Design log: a 63-residue minibinder against an Acidobacteriota N-acetyltransferase domain

The target is an N-acetyltransferase domain-containing protein from Acidobacteriota; the sequence below may be one domain of it.

Target sequence: MNLRIEPLTRIHNRKAFSCSDETVDQFLRQKAMQDQELDLSRTMVLTNTAHDPTGIIGYHTLAITQIPQEQIPNDRPKIKRGIPVILLGQLGIDSEYQGMGYGERMLTDAQSRVCDIAAKVGVRAMILDARTERLASWYESHGFIRLAGSMRMVKRIETIKLEFL

Starting binder: SEKEKKLEKLIEELGKDYERDWREYLKEEGIDIDSDEGKEIRKDYMDSYKSRANYLIKEFNKQ

A model of the two together, with the target as the first chain:
Amino acid sequence: MNLRIEPLTRIHNRKAFSCSDETVDQFLRQKAMQDQELDLSRTMVLTNTAHDPTGIIGYHTLAITQIPQEQIPNDRPKIKRGIPVILLGQLGIDSEYQGMGYGERMLTDAQSRVCDIAAKVGVRAMILDARTERLASWYESHGFIRLAGSMRMVKRIETIKLEFL
Amino acid sequence: SEKEKKLEKLIEELGKDYERDWREYLKEEGIDIDSDEGKEIRKDYMDSYKSRANYLIKEFNKQ
């Protein structure tokens, strides 16, 4: 087994990927390369080069955006401008590989990359919109905080950094 | 320990960020640092910093 997390390229078999969430499947198949080529996001894929170097076990997509300060729990008072954050726009694991810890591996990789980005530019938090209540509970177990009345979840940069000390 | 030193540095850098942020806020709003309003804003920021630092220490001790 030779697992690698690497940038999405044209050699990766996007068509075969299925995580049973059609929105996540279709984003990888139809949007991920286009958005990457337009510099709107970056997609990383998990592959096993010892088995199938083109097969996508899982993927995540990161993009920069801004949110109102009040969406960041316990943040600094009285900031008037949009707060720069990294959006985890997509996270999916192929159905054949679910329940094997690859989701945690991809989330850890995403958080590590957010820390690297935060070392170079201003970033206050990582955000996502959970697709289901079960996924929201899973993200909560990894330190994300769910905003009231919403599927949006937030994890502040210093909390993420704590995990990589 | 090495991890404890890294935690102390993380908390110290966070404190510097909070101090910069309230100073920048006062400057942008034209609020005198020595006024009652300026002192209140500084206190709000530093109380928020203390709360956040305590949270990080608590989470560190769970690892």

The structures described here are computer models, and every effect on binding is likewise a computed estimate of the interface, not a laboratory result.

The first mutant carried a swap from Y to D at position 45, in the binder's second helix. Note on this swap: predicted binding goes up, by a clear margin. In the starting design, the binder's Y45 lay against the target's R76 and P77 and hydrogen-bonded to the backbone of P77. The new D45 kept both neighbors and formed a salt bridge with R76. Nearby, the binder's D17 picked up a salt bridge with the target's R124, while Y18 lost its hydrogen bond to R156. A plausible reason for the gain is charge: an acid suits a patch of target surface rich in arginine and lysine. D45 was carried forward into the reference.

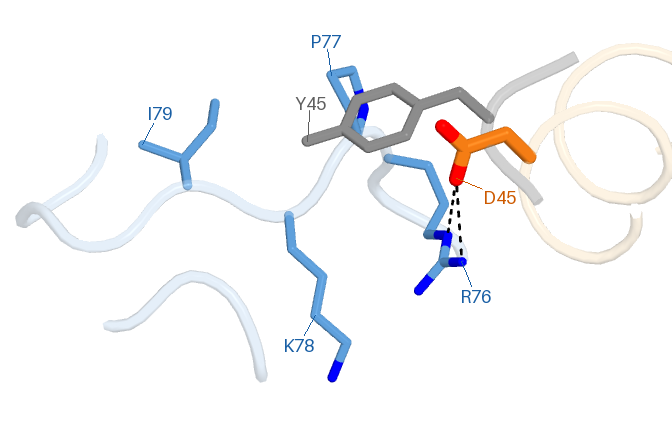
Close-up of Y45D, with the old side chain in gray, the new one in orange and target residues R76, P77, K78 and I79 in blue. Only one of the repeated predictions is pictured each time, with dashes for its possible hydrogen bonds; some don't hold up in repeat predictions, and the text doesn't count them.

The next mutant took the reference and swapped E to D at position 29, near the end of the binder's first helix. Binding outlook for this swap: likely negative, and strongly so. In the reference, the binder's E29 held a salt bridge with the target's K80. For the D29 version, the model did not settle on a trustworthy placement against the target, so there were no new contacts to read. Aspartate has the same charge as glutamate but a shorter side chain, so lost reach toward K80 is the likeliest explanation. The reference kept E29.

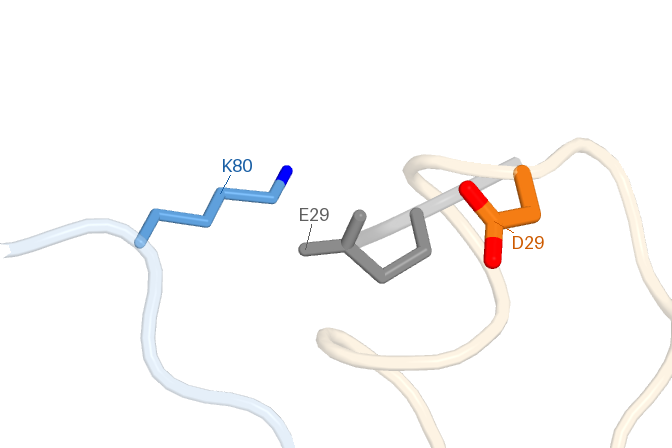
Close-up of E29D, with the variant laid onto the earlier design's pose and target residue K80 drawn.

The following mutant had Y swapped to R at position 55, in the second helix. According to the prediction, this swap makes the binder worse at holding the target. The binder's Y55 had been a marginal contact, only grazing the target's T159. R55 did more on paper: it hydrogen-bonded to the backbone of G143 and lay against I145. Elsewhere, the binder's S48 lost a hydrogen bond to the target's N74. The new contacts evidently did not pay for themselves, perhaps because this face of the target already carries several positive charges, R156 among them, and gains little from another. Y55 stayed.

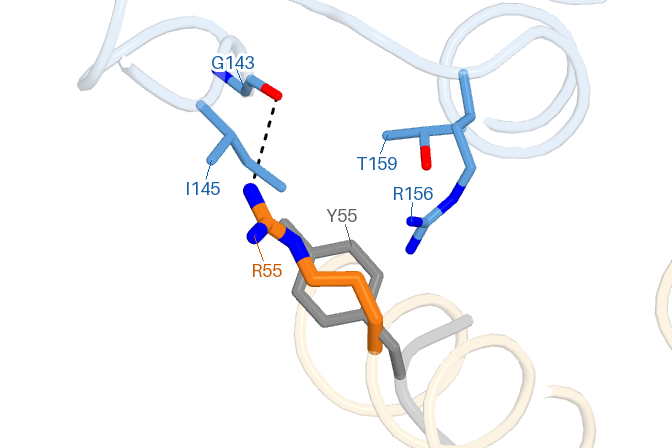
Close-up of Y55R, with target residues G143, I145, R156 and T159 drawn.

At position 48, also in the second helix, S was swapped to P. As long as P48 is included, the binder is expected to underperform the reference. The binder's S48 had hydrogen-bonded to N74 of the target, through both that residue's side chain and its backbone, while resting on R76. P48 still rested on R76, but both hydrogen bonds were gone. The binder also lost salt bridges from D17 to R124 and from R52 to D75, although D21 and Y25 gained contact with P77. Proline has no hydroxyl to replace serine's and tends to disturb a helix, which probably accounts for the decline. The reference kept S48.

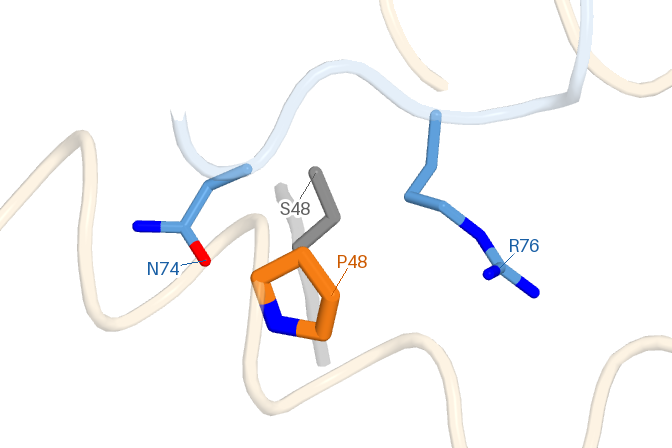
Close-up of S48P, with target residues N74 and R76 drawn.

Another mutant swapped R to Y at position 52, in the middle of the second helix. Note on this swap: predicted binding goes up, again by a clear margin. The binder's R52 had been busy, with salt bridges to the target's D75 and E158 and a hydrogen bond to the backbone of R76, but it also sat close to two like charges, R124 and R156. Y52 gave up those salt bridges. In their place it packed against R156 and E158 and hydrogen-bonded to T159, at both side chain and backbone. Y18 regained its hydrogen bond to R156 and added one to the backbone of N74, whereas D17 lost its salt bridge with R124 and now sat near the like-charged E158. The gain may come from replacing a positive charge in a crowded basic area with a neutral aromatic ring that still made good contact. Y52 joined D45 in the reference.

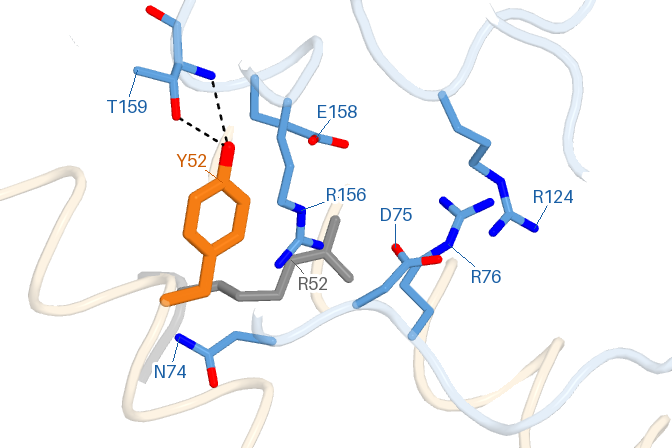
Close-up of R52Y, with target residues N74, D75, R76, R124, R156, E158 and T159 drawn.

The mutant after that swapped G to A at position 38, near the start of the second helix. Binding outlook for this swap: likely positive, by a clear margin. Neither the binder's G38 nor the new A38 had any steady contact with the target, so the effect cannot be a direct one. Two changes appeared further away: the binder's S51 gained a hydrogen bond to the target's N74, and R20 no longer sat close to the like-charged R124. Alanine favors helix more than glycine does, so a firmer second helix is a reasonable guess, though the contacts alone do not prove it. A38 was carried forward with D45 and Y52.

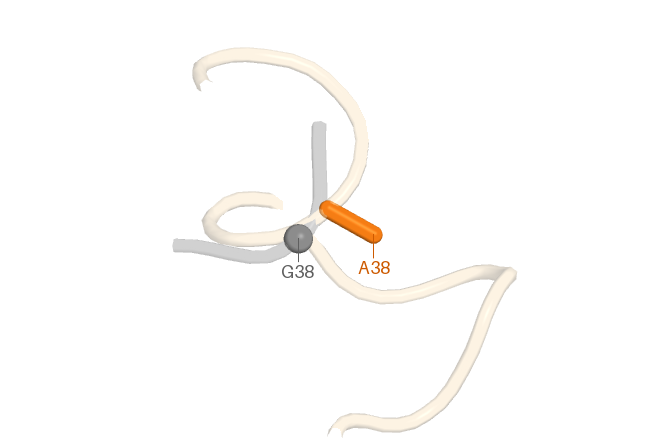
Close-up of G38A, where no target residue is close enough to be drawn.

On that updated reference, L was swapped to K at position 56, in the second helix. According to the prediction, this swap makes the binder much worse at holding the target. The binder's L56 had packed against the target's E158, T159 and L162. With K56, no reliable placement on the target came out of the modelling. Lysine could in principle have paired with E158, but that possibility evidently did not make up for what was lost. The likely cause is the loss of leucine's compact, nonpolar fit in this spot. L56 stayed.

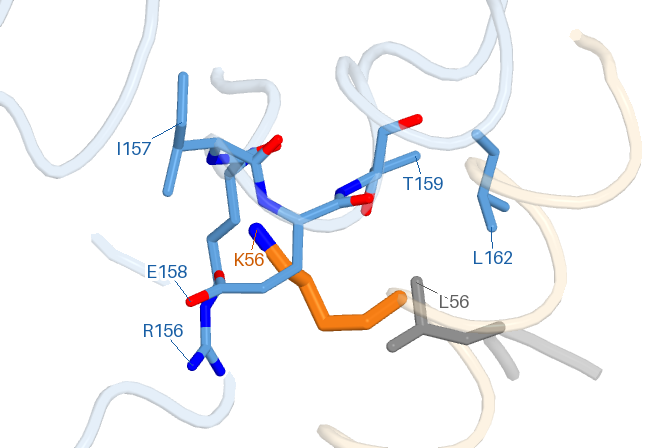
Close-up of L56K, with the variant laid onto the earlier design's pose and target residues R156, I157, E158, T159 and L162 drawn.

The same position was then swapped from L to H. As long as H56 is included, the binder is expected to fall far short of the reference. The starting point was unchanged, with the binder's L56 lying against E158, T159 and L162 of the target. The histidine version again gave no dependable pose, so its contacts cannot be described. Histidine is a polar ring, and it probably makes a poor stand-in for a nonpolar side chain next to the target's L162. The reference still carried L56.

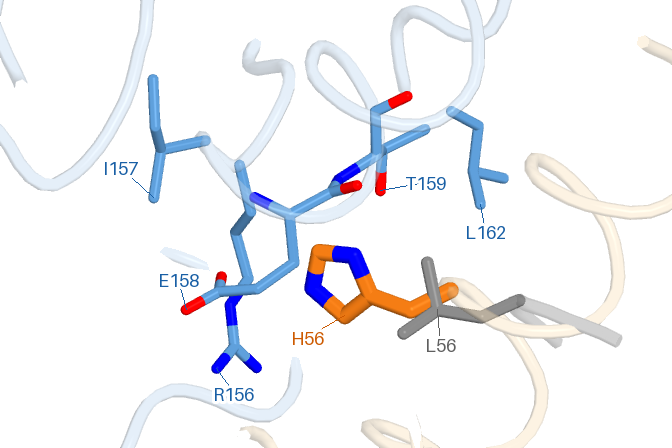
Close-up of L56H, with the variant laid onto the earlier design's pose and target residues R156, I157, E158, T159 and L162 drawn.

Next came a swap from D to I at position 17, in the first helix. Note on this swap: predicted binding goes down, and steeply. The binder's D17 had packed against the target's R76 and formed a salt bridge with it, despite sitting near the like-charged E158. With I17, the model could not place the binder with any certainty. Isoleucine carries no charge and cannot form a salt bridge, so losing the pairing with R76 is the likeliest reason, and relief from the nearby E158 was apparently not enough to offset it. D17 was retained.

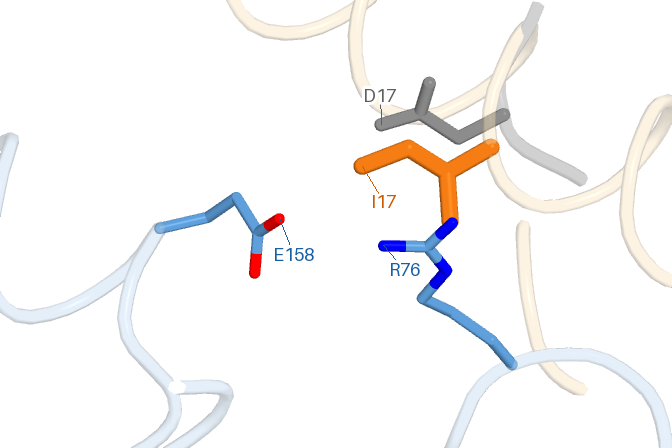
Close-up of D17I, with the variant laid onto the earlier design's pose and target residues R76 and E158 drawn.

At position 7, in the first helix, L was swapped to V. Binding outlook for this swap: likely negative, to a moderate degree. The binder's L7 had made only slight contact with the target's L162 and L165, and V7 actually packed against both. The losses were elsewhere: the binder's K3 and F60 came away from L165, and S51 lost its hydrogen bond to N74. One possible reading is that the smaller valine improved its own contact at the expense of its neighbors', but the direct contacts do not explain the result. L7 remained in the reference.

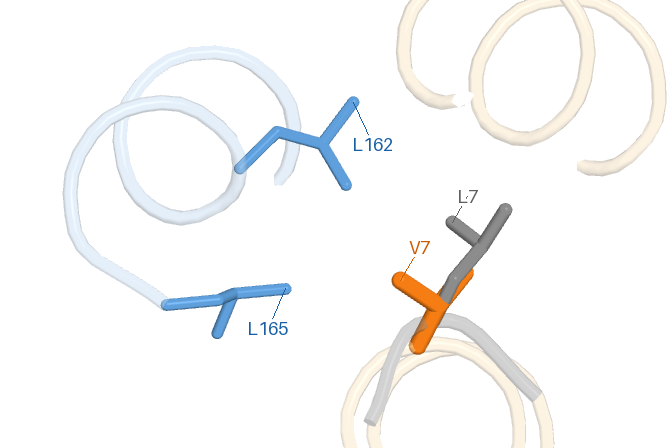
Close-up of L7V, with target residues L162 and L165 drawn.

Position 52 was then revisited, with Y swapped to A. According to the prediction, this swap makes the binder much worse at holding the target. The binder's Y52 had packed on R156 and E158 and hydrogen-bonded to T159, at side chain and backbone. A52 kept only a faint touch on R156. Y18 also lost its hydrogen bond to R156, S51 lost its bond to N74, and R20 moved back near the like-charged R124. Alanine has neither the ring nor the hydroxyl, so the simplest inference is that tyrosine's own contacts were doing real work here. Y52 stayed.

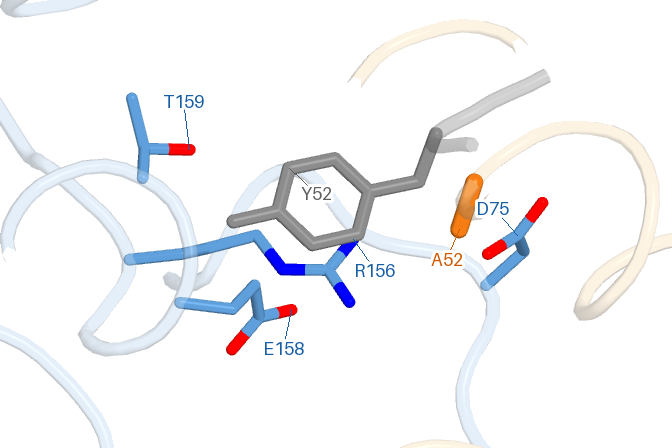
Close-up of Y52A, with target residues D75, R156, E158 and T159 drawn.

Position 45 was also revisited, this time with D swapped to S. As long as S45 is included, the binder is expected to underperform the reference. By this stage the binder's D45 rested on the target's P77, and its earlier salt bridge with R76 was no longer seen. S45 only brushed P77, and the binder's S51 lost its hydrogen bond to N74. Serine is smaller and uncharged, so it probably gives up both contact and the general attraction between an acid and this basic stretch of the target. D45 was kept.

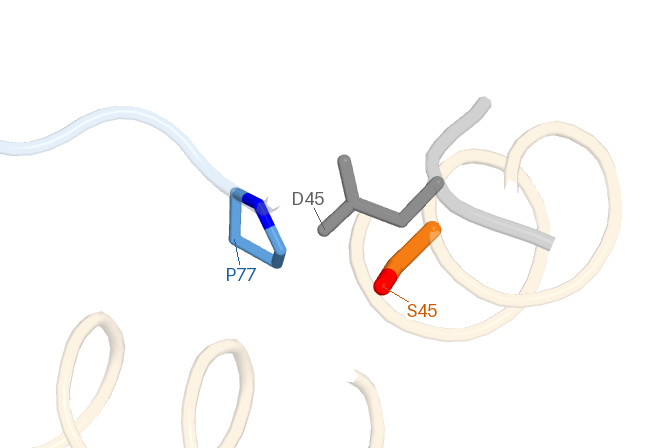
Close-up of D45S, with target residue P77 drawn.

A second swap was tried at that site, from D to K at position 45. Note on this swap: predicted binding goes down, and by a wide margin. The reference contact was the same, D45 of the binder against P77 of the target. The lysine version produced no pose worth trusting, so nothing can be said about where K45 would sit. The swap reverses the charge next to the target's R76 and K78, and repulsion is the likely trouble. The reference still carried D45.

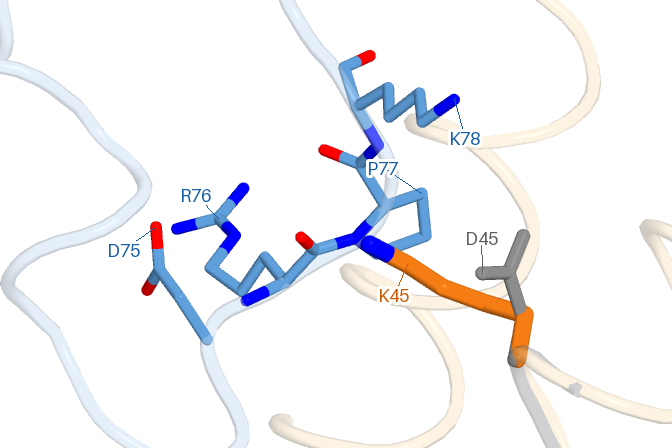
Close-up of D45K, with the variant laid onto the earlier design's pose and target residues D75, R76, P77 and K78 drawn.

In the first helix, K was swapped to R at position 6. Binding outlook for this swap: likely neutral. The binder's K6 had lain against the target's L165, and R6 did the same, with no other contact changing. Both side chains are long and positively charged, which fits the lack of any real difference. With nothing gained, the reference kept K6.

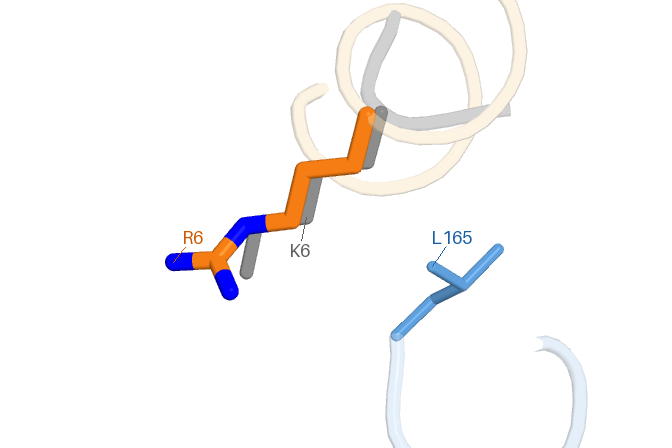
Close-up of K6R, with target residue L165 drawn.

The binder's last residue, in a short loop after the second helix, was swapped from Q to L at position 63. According to the prediction, this swap makes the binder worse at holding the target. The side chain of Q63 had hydrogen-bonded to the backbone of the target's L162. L63 packed on L162 instead, and the binder's S51 lost its hydrogen bond to N74. Leucine cannot make the hydrogen bond that glutamine did, and the nonpolar contact it offered was probably not a full replacement. Q63 stayed.

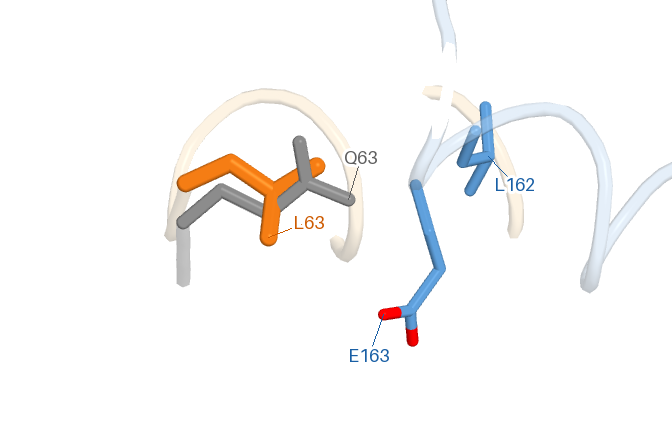
Close-up of Q63L, with target residues L162 and E163 drawn.

Position 56 came up once more, with L swapped to F. As long as F56 is included, the binder is expected to fall well behind the reference. The binder's L56 still packed against E158, T159 and L162 of the target, and the phenylalanine version again yielded no confident placement. Phenylalanine is nonpolar like leucine, so polarity cannot be the problem here; its greater bulk is the more likely one. L56 remained.

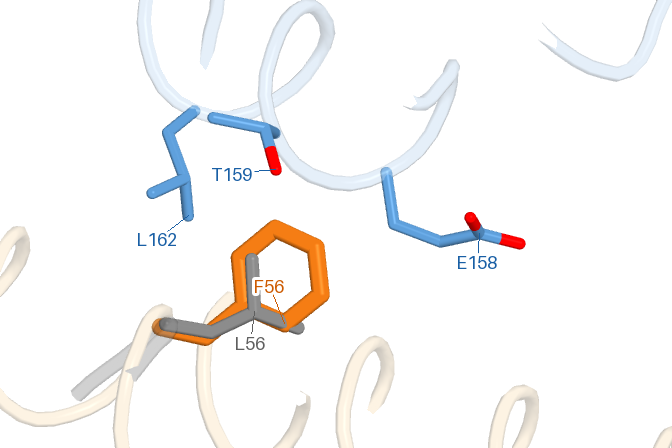
Close-up of L56F, with the variant laid onto the earlier design's pose and target residues E158, T159 and L162 drawn.

The best design overall was therefore the starting binder with three swaps: Y45D, R52Y and G38A. It was predicted to bind far better than the start, and its modelled interface was a confident one.

Final binder: SEKEKKLEKLIEELGKDYERDWREYLKEEGIDIDSDEAKEIRKDDMDSYKSYANYLIKEFNKQ

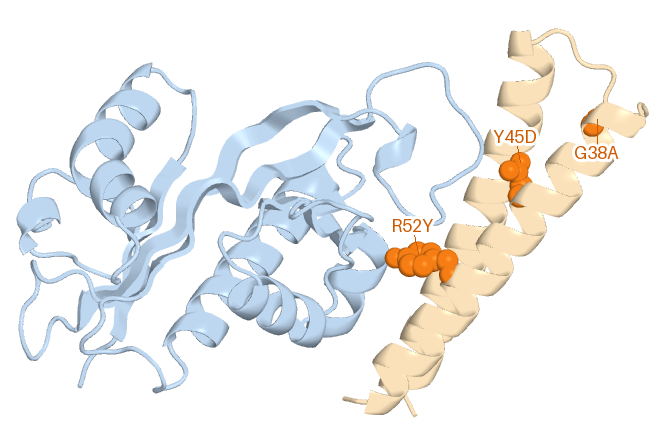
The whole final complex, with the target in pale blue, the binder in pale orange and the side chains that differ from the start as orange spheres.

Taken together, the predictions favor a binder that sets acids against the target's basic loops. D17 and D21 pair with R76, D21 also reaches R124, E28 pairs with R81 and E29 with K80. Of these, only positions 17 and 29 were tested: losing the charge at 17 or shortening the side chain at 29 was strongly disfavored. Position 45 also favors an acid, with tyrosine and serine weaker and lysine far worse. Position 52 wants a tyrosine that can lie on R156 and E158 and hydrogen-bond to T159; arginine was weaker there, and alanine much weaker. Position 56 wants leucine itself, since a charged, a polar and a bulkier nonpolar side chain all failed badly. Around N74 and L162, small hydrogen-bonding groups appear useful: serine at 48 and glutamine at 63 both outdid their replacements, though other contacts shifted in those mutants too. At the L165 end, leucine at 7 was preferred to valine for reasons that remain unclear, while lysine and arginine at 6 looked interchangeable. Away from the interface, alanine at 38 was favored over glycine. The main things to avoid are added positive charge at 45 or 55, proline at 48, and any change at 56 that gives up leucine's size or nonpolar character.